# Mutations in a minibinder against a Sphingomonas DUF3168 protein

The starting design is a 65-residue minibinder of strands, helices and loops, and it has no well-defined position on its target, a DUF3168 domain-containing protein from Sphingomonas. Every structure described here, like every gain or loss, is estimated by computation rather than measured.

Target sequence: MSSPIAAAELGIFDALSAGVTLAPVFQDVPDGTTAPIVILAELSGDPIGGKGSRSLRLSLTVTTEVWQEQRQPILDLQEEVRVAIDGRKLLVDGYEVTMISAGSEARQVGPAQYFGTSTFDGFVTPA

Starting binder sequence: SRPRYLIRIYRPKEGPDGEYRPLRSRREAIELAQAYLASGDVEPEEISILAPDAEIISAEEIRAQ

Predicted starting complex, target first:
């Protein structure tokens, strides 16, 4: 029986990897990787319910980066990230994971570099 | 634990020299980035660190440590 946070991470990673086509998705970024990329940057969970409950309230941050002079590519990438997980019921290892978009931001960080963050709030519960 | 700090090197004028280098801690990332700057391997505008909370640490901040 896996931990709820581990199941959530696996489910979210798998959903992002399946849904995002414009960049690779990483939990751990290999040395020498280049943009464009999507990073599962932070997933945390707080217990909900009584003693013995395995349910968590989740907070997720996904970061994105593209090396392009135009803004549109980072917006397109962030939309793929959102669509891959927003409002979906993910079933993994006997848990149900649901994440809801809480917002996104993109900014130019160099002449041909855009960096984005997307945040999600959600839950993992036994299915 | 996961290497959660990323040194980011981006040189748009020089072919394939853009890359990420993962480090496990802030201290390790800062120290290595300082070495890159001190050796002249990168210009200040070519390097930064992406922290696990999505904050970007600039070359100015790297040097100030």
């Amino acid at each position: 029986m896996s931990s709820p946070i581990a199941a959530a991470e696996l489910g979210i990673f798998d959903a992002l990897s399946a849904g995002v086509t414009l960049a690779p998705v990483f939990q751990d970024v290999p040395d020498g990787t280049t943009a464009p990329i999507v990073i599962l940057a932070e997933l945390s969970g707080d217990p909900i319910g009584g003693k013995g409950s395995r349910s968590l309230r989740l907070s997720l941050t996904v970061t994105t980066e593209v090396w392009q002079e135009q803004r549109q590519p980072i917006l397109d990438l962030q939309e793929e990230v959102r669509v891959a997980i927003d409002g979906r019921k993910l079933l993994v290892d006997g848990y149900e994971v649901t994440m809801i978009s809480a917002g996104s931001e993109a900014r130019q960080v160099g002449p041909a570099q855009y960096f984005g963050t997307s945040t999600f709030d959600g839950f993992v519960t036994p299915a | 634990s996961r290497p959660r700090y990323l040194i980011r090197i981006y040189r748009p004028k020089e072919g394939p020299d853009g890359e990420y280098r993962p480090l496990r801690s802030r201290r390790e990332a800062i120290e290595l980035a300082q070495a890159y700057l001190a050796s002249g391997d990168v210009e200040p505008e070519e390097i930064s660190i992406l922290a696990p909370d999505a904050e970007i640490i600039s070359a100015e901040e790297i040097r100030a440590q």

Each trial mutates the working design, meaning the best binder so far, and is compared with it. Mutated residues always belong to the binder.

## Trial 1: Tyr10→Pro + Tyr20→Phe

Loop residue Tyr10 becomes a rigid proline, and Tyr20 in the second strand loses its hydroxyl. Neither tyrosine has an identifiable partner on the target. The pair is predicted to be damaging and is dropped. The variant cannot be placed reliably either, so no contacts explain the result.

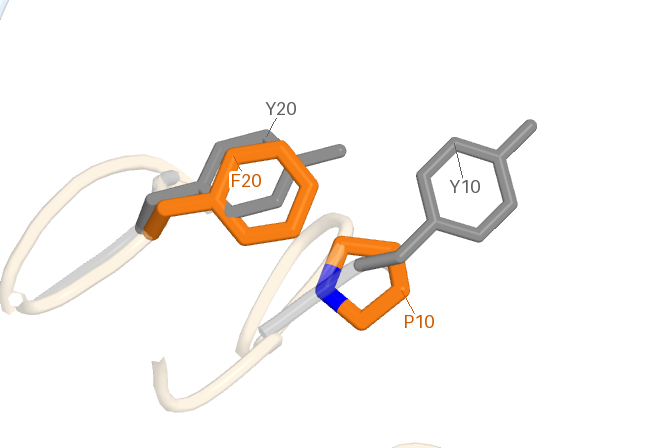
Tyr20→Phe and Tyr10→Pro, with the old binder overlaid on the new pose; old side chains are gray, new ones orange and target residues blue, though none is near enough to appear here. These views use one predicted model apiece and draw its polar contacts as dashes; a bond that most other predictions lack is treated as absent in the text.

## Trial 2: Arg8→Ile + Ala54→Lys

The first strand trades charged Arg8 for a branched hydrophobic residue, while the fourth gains a positive charge in place of Ala54. Neither original residue has defined contacts. Predicted affinity is lower, and the binder's position remains uncertain.

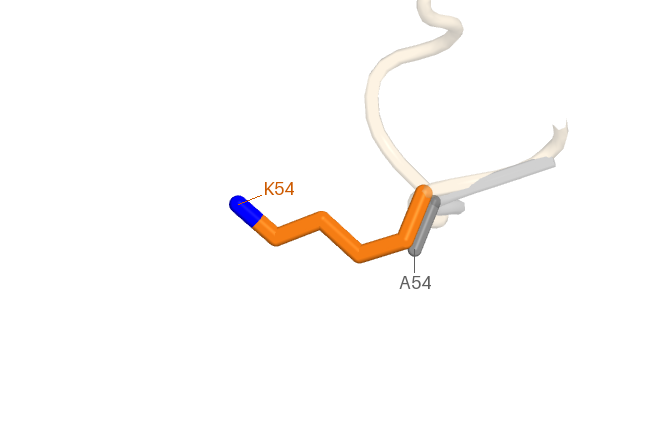
Ala54→Lys, with the old binder overlaid on the new pose and no target residue within drawing distance.

## Trial 3: Arg4→Glu + Leu6→Phe + Arg8→Tyr + Glu19→Trp

The charge at loop position 4 is reversed, and aromatic rings replace Leu6 and Arg8 in the first strand and Glu19 in the second, all without known partners. The set is predicted to be harmful. Aromatic rings offer surface to bury, but these produce no settled interface.

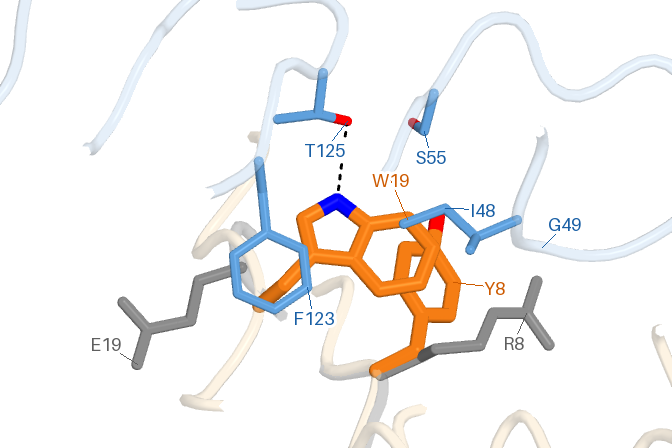
Glu19→Trp and Arg8→Tyr, with the old binder overlaid on the new pose, beside target Ile48, Gly49, Ser55, Phe123 and Thr125.

## Trial 4: Leu50→Lys + Pro52→Ile

Leu50 in the third strand becomes charged, and the following loop loses the backbone constraint of Pro52. No contacts can be assigned to either beforehand. The variant has lower predicted affinity and is still not convincingly docked, leaving the cause open.

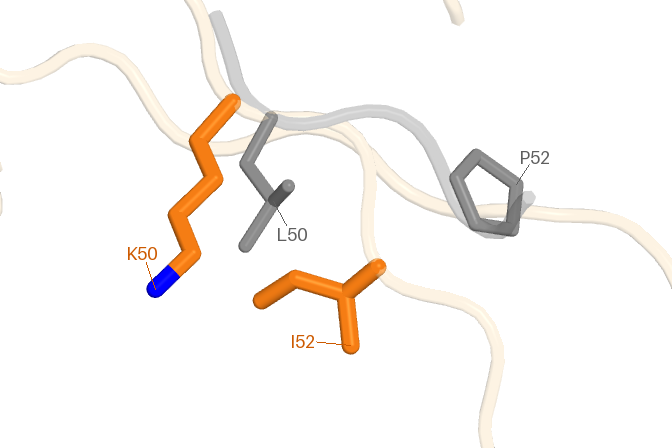
Leu50→Lys and Pro52→Ile, with the old binder overlaid on the new pose and no target residue close enough to show.

## Trial 5: Arg2→Ser + Gly18→Gln + Pro22→Arg + Pro52→Lys

Polar or charged residues go into loop positions 2, 18 and 52 and second-strand position 22, none of which has an established contact. Together they are predicted to be damaging, and no clear binding mode emerges. Removing two prolines and a glycine may disturb local backbone shape.

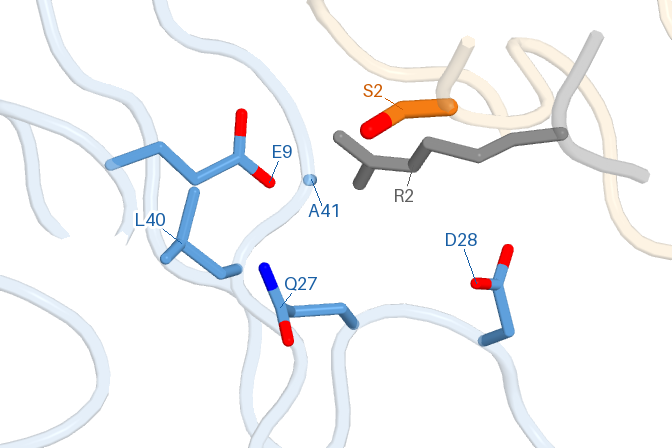
Arg2→Ser with target Glu9, Gln27, Asp28, Leu40 and Ala41.

## Trial 6: Leu6→Thr + Ala54→Tyr

Leu6 in the first strand becomes smaller and more polar, and Ala54 in the fourth gives way to a bulky ring. Their contacts in the starting design are undetermined. Predicted affinity is lower, with no dependable interface from which to infer why.

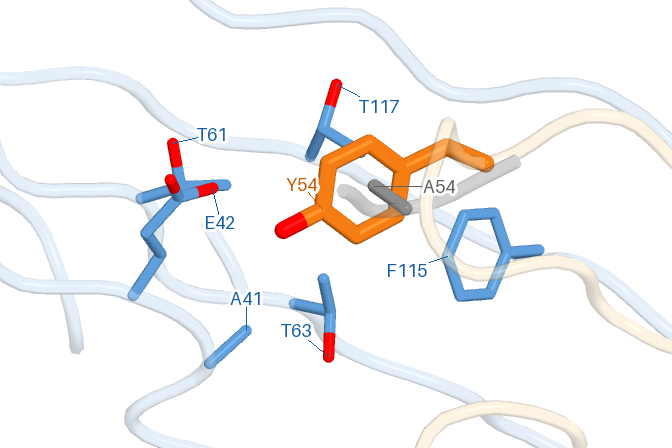
Ala54→Tyr with target Ala41, Glu42, Thr61, Thr63, Phe115 and Thr117.

## Trial 7: Arg4→Met + Tyr20→Glu

Loop residue Arg4 loses its charge, and an acid replaces the ring of Tyr20 in the second strand, again at positions without defined partners. These mutations are predicted to be harmful. The binder's placement stays unresolved.

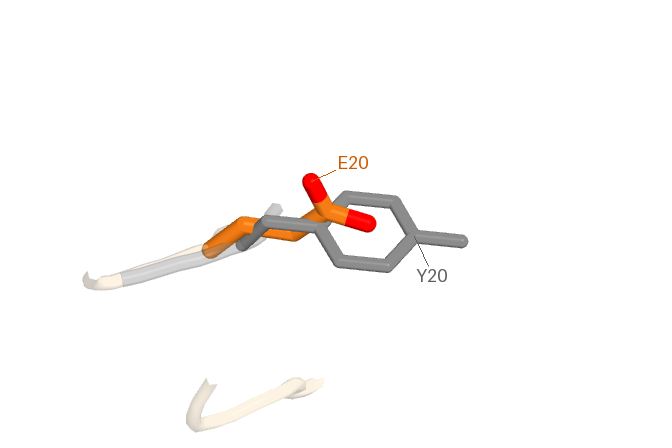
Tyr20→Glu, with the old binder overlaid on the new pose and no target residue near enough to draw.

## Trial 8: Arg2→Gln + Arg4→Glu

Two arginines in the N-terminal loop, neither with an assignable contact, become neutral and acidic respectively. The result is lower predicted affinity, still without a reliable pose. Positive charge may be useful here, although no contacts in this trial show it. The starting design remains the working design.

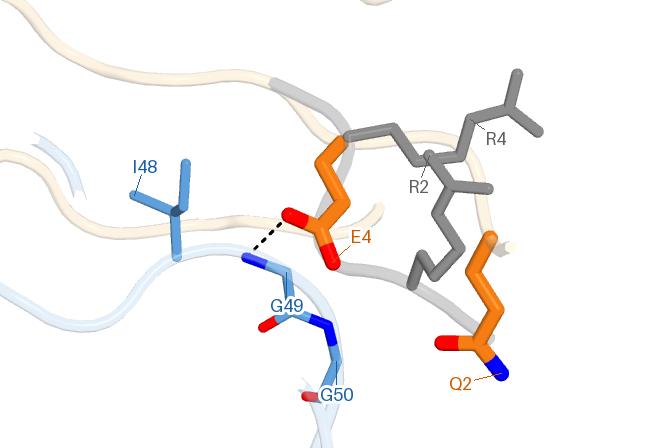
Arg2→Gln and Arg4→Glu, with the old binder overlaid on the new pose, beside target Ile48, Gly49 and Gly50.

## Trial 9: Ile7→Val + Tyr10→Pro + Asp17→Glu + Tyr20→Phe

The mutations of trial 1 are combined with a shortening of first-strand Ile7 and a lengthening of loop residue Asp17. None of the four old residues has a known partner. The combination is predicted to be strongly advantageous and becomes the working design.

The binder now takes a definite position. Pro10 rests against target Trp67 and Gln113. Phe20 nestles among target Val29, Thr33, Thr34, Ala35, Ile37, Glu65 and Trp67, and its backbone hydrogen-bonds to the backbone of target Gly32 and Thr33. Proline often stacks well on tryptophan, and phenylalanine can fill a partly hydrophobic recess without burying a hydroxyl.

Yet that pair alone is predicted to be damaging in trial 1, so Val7, Glu17 or both must contribute. Neither keeps a contact with the target, which suggests an indirect effect on strand packing or loop shape.

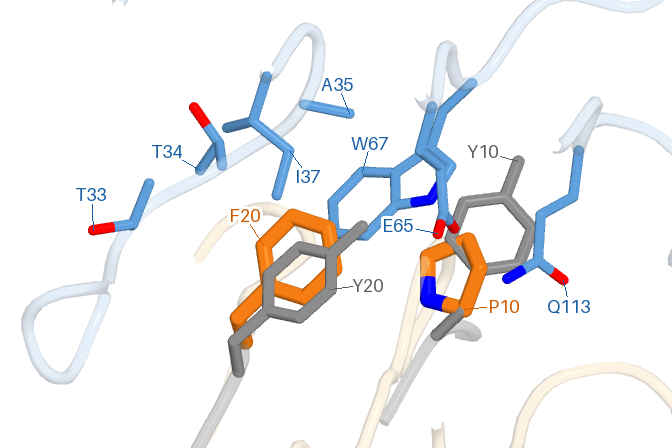
Tyr20→Phe and Tyr10→Pro with target Thr33, Thr34, Ala35, Ile37, Glu65, Trp67 and Gln113.

## Trial 10: Leu23→Lys + Arg63→Leu

Leu23 in the second strand gains a charge, and Arg63 in the second helix loses one. Neither consistently touches the target. Predicted affinity is higher, and both mutations are carried forward. The new residues also lack lasting contacts, so the interface does not explain the gain, and the two effects cannot be separated.

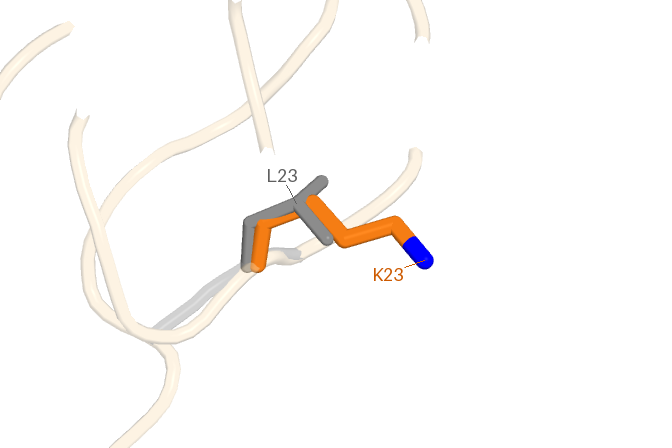
Leu23→Lys, with no target residue close enough to appear.

## Trial 11: Glu19→Lys + Asp41→Glu

Glu19, which lies against target Gly32 from the second strand, has its charge reversed. Asp41, a loop residue with no persistent contact, is lengthened. The pair is predicted to be helpful and joins the working design.

Lys19 meets the same glycine, and Glu41 gains no partner. A positive charge may be better suited to the neighborhood of target Asp31, but no new salt bridge appears at either position, and Glu41 could share the credit.

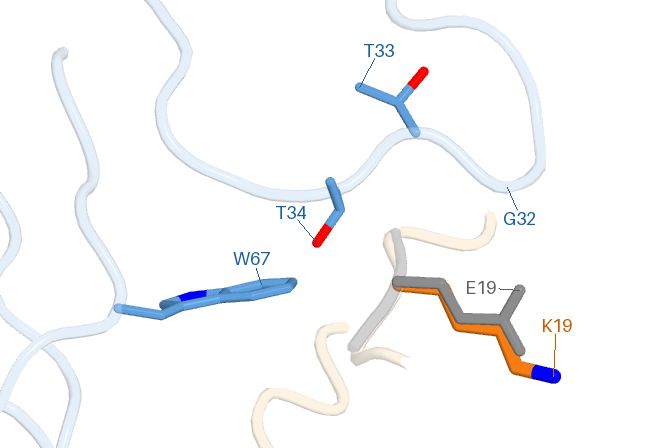
Glu19→Lys with target Gly32, Thr33, Thr34 and Trp67.

## Trial 12: Arg4→Val + Arg8→Lys + Pro10→Arg + Phe20→Ala

All four positions lie at the interface. Loop residue Arg4 forms a salt bridge with target Glu42 and a hydrogen bond to the backbone of target Ala41, while first-strand Arg8 pairs with target Glu65. Pro10 and Phe20 both lean on target Trp67, with Phe20 filling the adjacent recess.

Predicted affinity is far lower, and the set is discarded. The binder no longer has a defined pose. Alanine probably leaves the recess empty, and valine cannot form a salt bridge, but the loss cannot be pinned on one mutation.

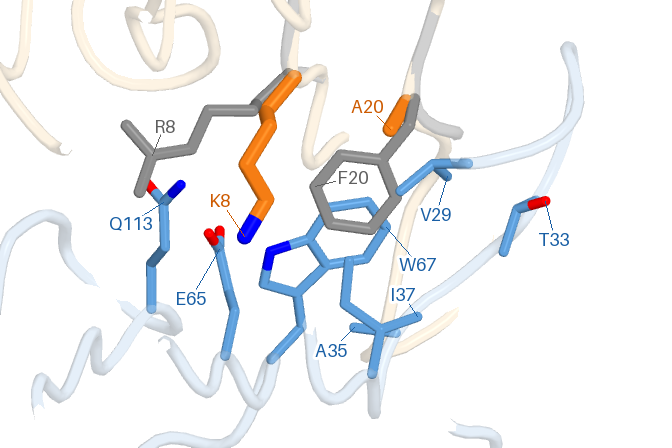
Phe20→Ala and Arg8→Lys, overlaid on the earlier design's pose, with target Val29, Thr33, Ala35, Ile37, Glu65, Trp67 and Gln113.

## Trial 13: Val7→Ile + Pro10→Thr + Lys19→Val + Ser58→Thr

Branched side chains replace Pro10, which touches target Trp67 and Gln113, and Lys19, which touches target Gly32. Val7 reverts to isoleucine and loop residue Ser58 gains a methyl group; neither has a stable contact. The set is predicted to be very harmful and is not kept.

Thr10 and Val19 retain their predecessors' partners, and positions 7 and 58 gain none. The losses fall on neighbors: binder Arg11 gives up its salt bridge with target Glu69 and its contact with target Ala112, and binder Gly18 loses its backbone hydrogen bond to target Thr34. Proline may hold this loop in shape, although the other mutations could also be responsible.

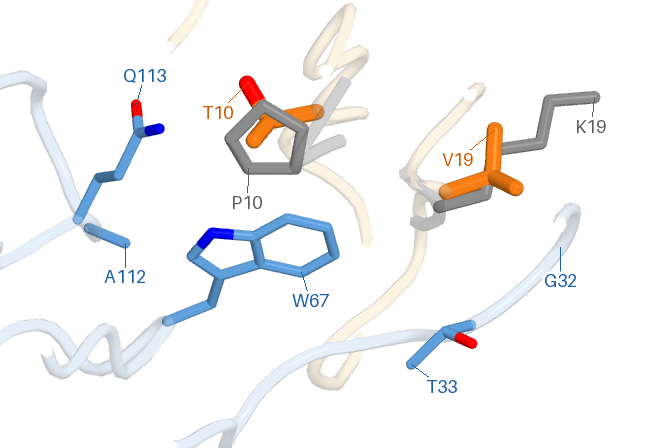
Pro10→Thr and Lys19→Val with target Gly32, Thr33, Trp67, Ala112 and Gln113.

## Trial 14: Arg4→Tyr + Glu46→Met

A neutral ring replaces Arg4, the partner of target Ala41 and Glu42. Methionine replaces loop residue Glu46, which only grazes target Pro111. This pair is predicted to be severely damaging, so the working design stands.

Tyr4 instead lies against target Asp28 and Val29, hydrogen-bonding to the latter's backbone, while Met46 holds no contact. The binder shifts, its Arg2 loses a salt bridge with target Asp28, and its Arg11 parts from target Glu69 and Ala112. The tyrosine's new contacts may draw the binder out of register with the target's acidic residues, though Met46 cannot be excluded as a cause.

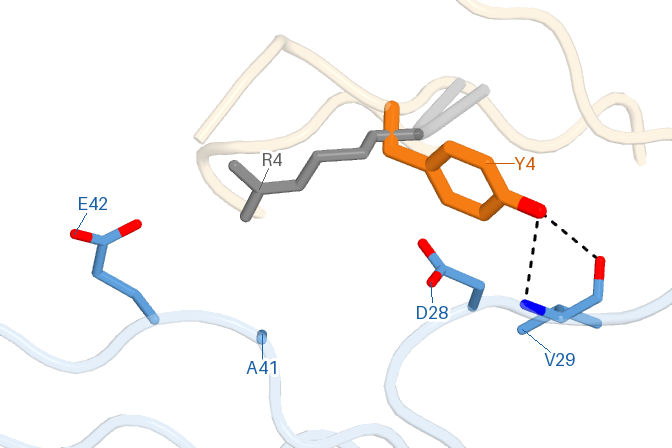
Arg4→Tyr with target Asp28, Val29, Ala41 and Glu42.

## Trial 15: Glu17→Met + Phe20→Lys

Loop residue Glu17, which brushes target Thr34 in the working design, loses its charge. Phe20, seated among target Val29, Ile37, Trp67 and their neighbors, becomes lysine. The variant has much lower predicted affinity and is set aside. It cannot be docked with confidence, plausibly because a flexible, charged chain is a poor substitute for a buried ring, even with target Glu65 nearby.

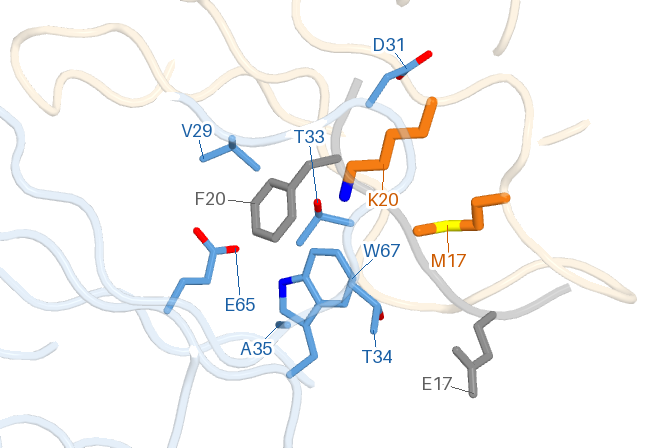
Phe20→Lys and Glu17→Met, overlaid on the earlier design's pose, with target Val29, Asp31, Thr33, Thr34, Ala35, Glu65 and Trp67.

## Trial 16: Phe20→Thr + Pro52→Val

A small polar residue replaces Phe20 in the recess, and valine replaces Pro52, a loop residue without a regular target partner. The mutations are predicted to be highly harmful and are not retained. The defined pose again disappears. Alanine, lysine and threonine at position 20 each arrive with other mutations, but their shared result suggests that this site needs a large hydrophobic side chain.

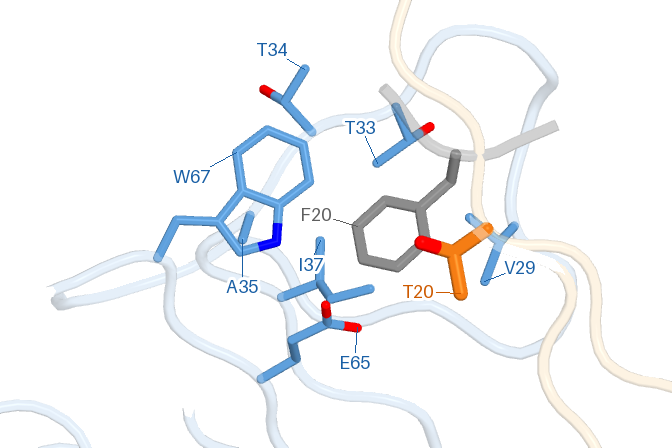
Phe20→Thr with target Val29, Thr33, Thr34, Ala35, Ile37, Glu65 and Trp67.

## Trial 17: Pro10→Val + Glu17→Arg

Both mutations fall in the loop between the first two strands, where Pro10 contacts target Trp67 and Gln113 and Glu17 skims target Thr34. Predicted affinity is far lower, and the pair is rejected.

Val10 keeps the proline's partners, and Arg17 makes only glancing contact with target Trp67. As in trial 13, binder Arg11 separates from target Glu69 and Ala112, and binder Gly18 loses its hydrogen bond to target Thr34. Both variants lack Pro10, which supports a role for proline in shaping the loop, though the charge reversal at position 17 may contribute.

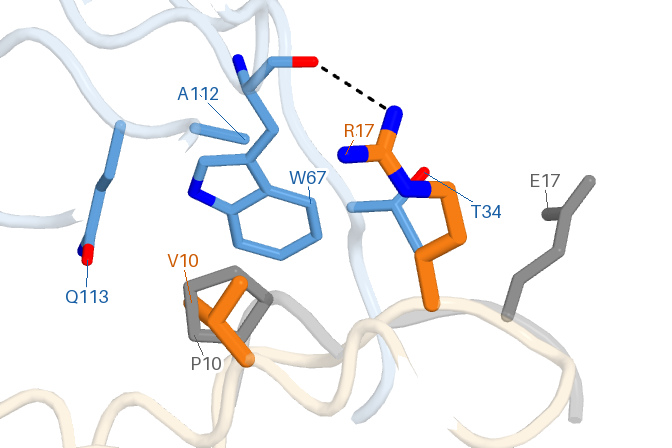
Pro10→Val and Glu17→Arg with target Thr34, Trp67, Ala112 and Gln113.

## Final design: Ile7→Val + Tyr10→Pro + Asp17→Glu + Glu19→Lys + Tyr20→Phe + Leu23→Lys + Asp41→Glu + Arg63→Leu

The best design overall carries the mutations of trials 9, 10 and 11. Its predicted affinity is far higher than that of the starting design, and its interface is modelled with confidence.

Final binder sequence: SRPRYLVRIPRPKEGPEGKFRPKRSRREAIELAQAYLASGEVEPEEISILAPDAEIISAEEILAQ

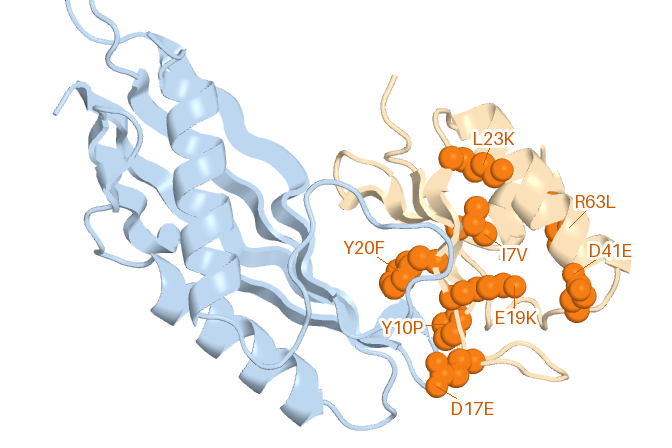
The whole final complex, with the target in pale blue, the binder in pale orange and side chains that differ from the start as orange spheres.

The predictions favor an interface centered on phenylalanine at binder position 20, with its ring among target Val29, Ala35, Ile37 and Trp67 and its backbone paired with target Gly32 and Thr33. Binder Leu6, Gly18, Lys19 and Pro22 extend the hold on the same target loop. Proline is favored at position 10, where it meets target Trp67 and probably positions binder Arg11. The gain from Pro10 and Phe20 appears when Val7 and Glu17 accompany them, so the four are best kept together.

Around this center, the modelled interface matches acidic target residues with arginines: binder Arg2, Arg4, Arg8, Arg11 and Arg21 pair with target Asp28, Glu42, Glu65, Glu69 and Asp31, respectively. Nonpolar binder Leu50, Ala54 and Ile56 cover target Phe115, with Ile56 also reaching target Val109, and binder Glu45 rests on target Pro111. None of these contacts is tested in isolation.

The predictions argue against small or charged residues at position 20, against removing the salt-bridging arginines, and against replacing Pro10, even with a residue that touches the same target side chains.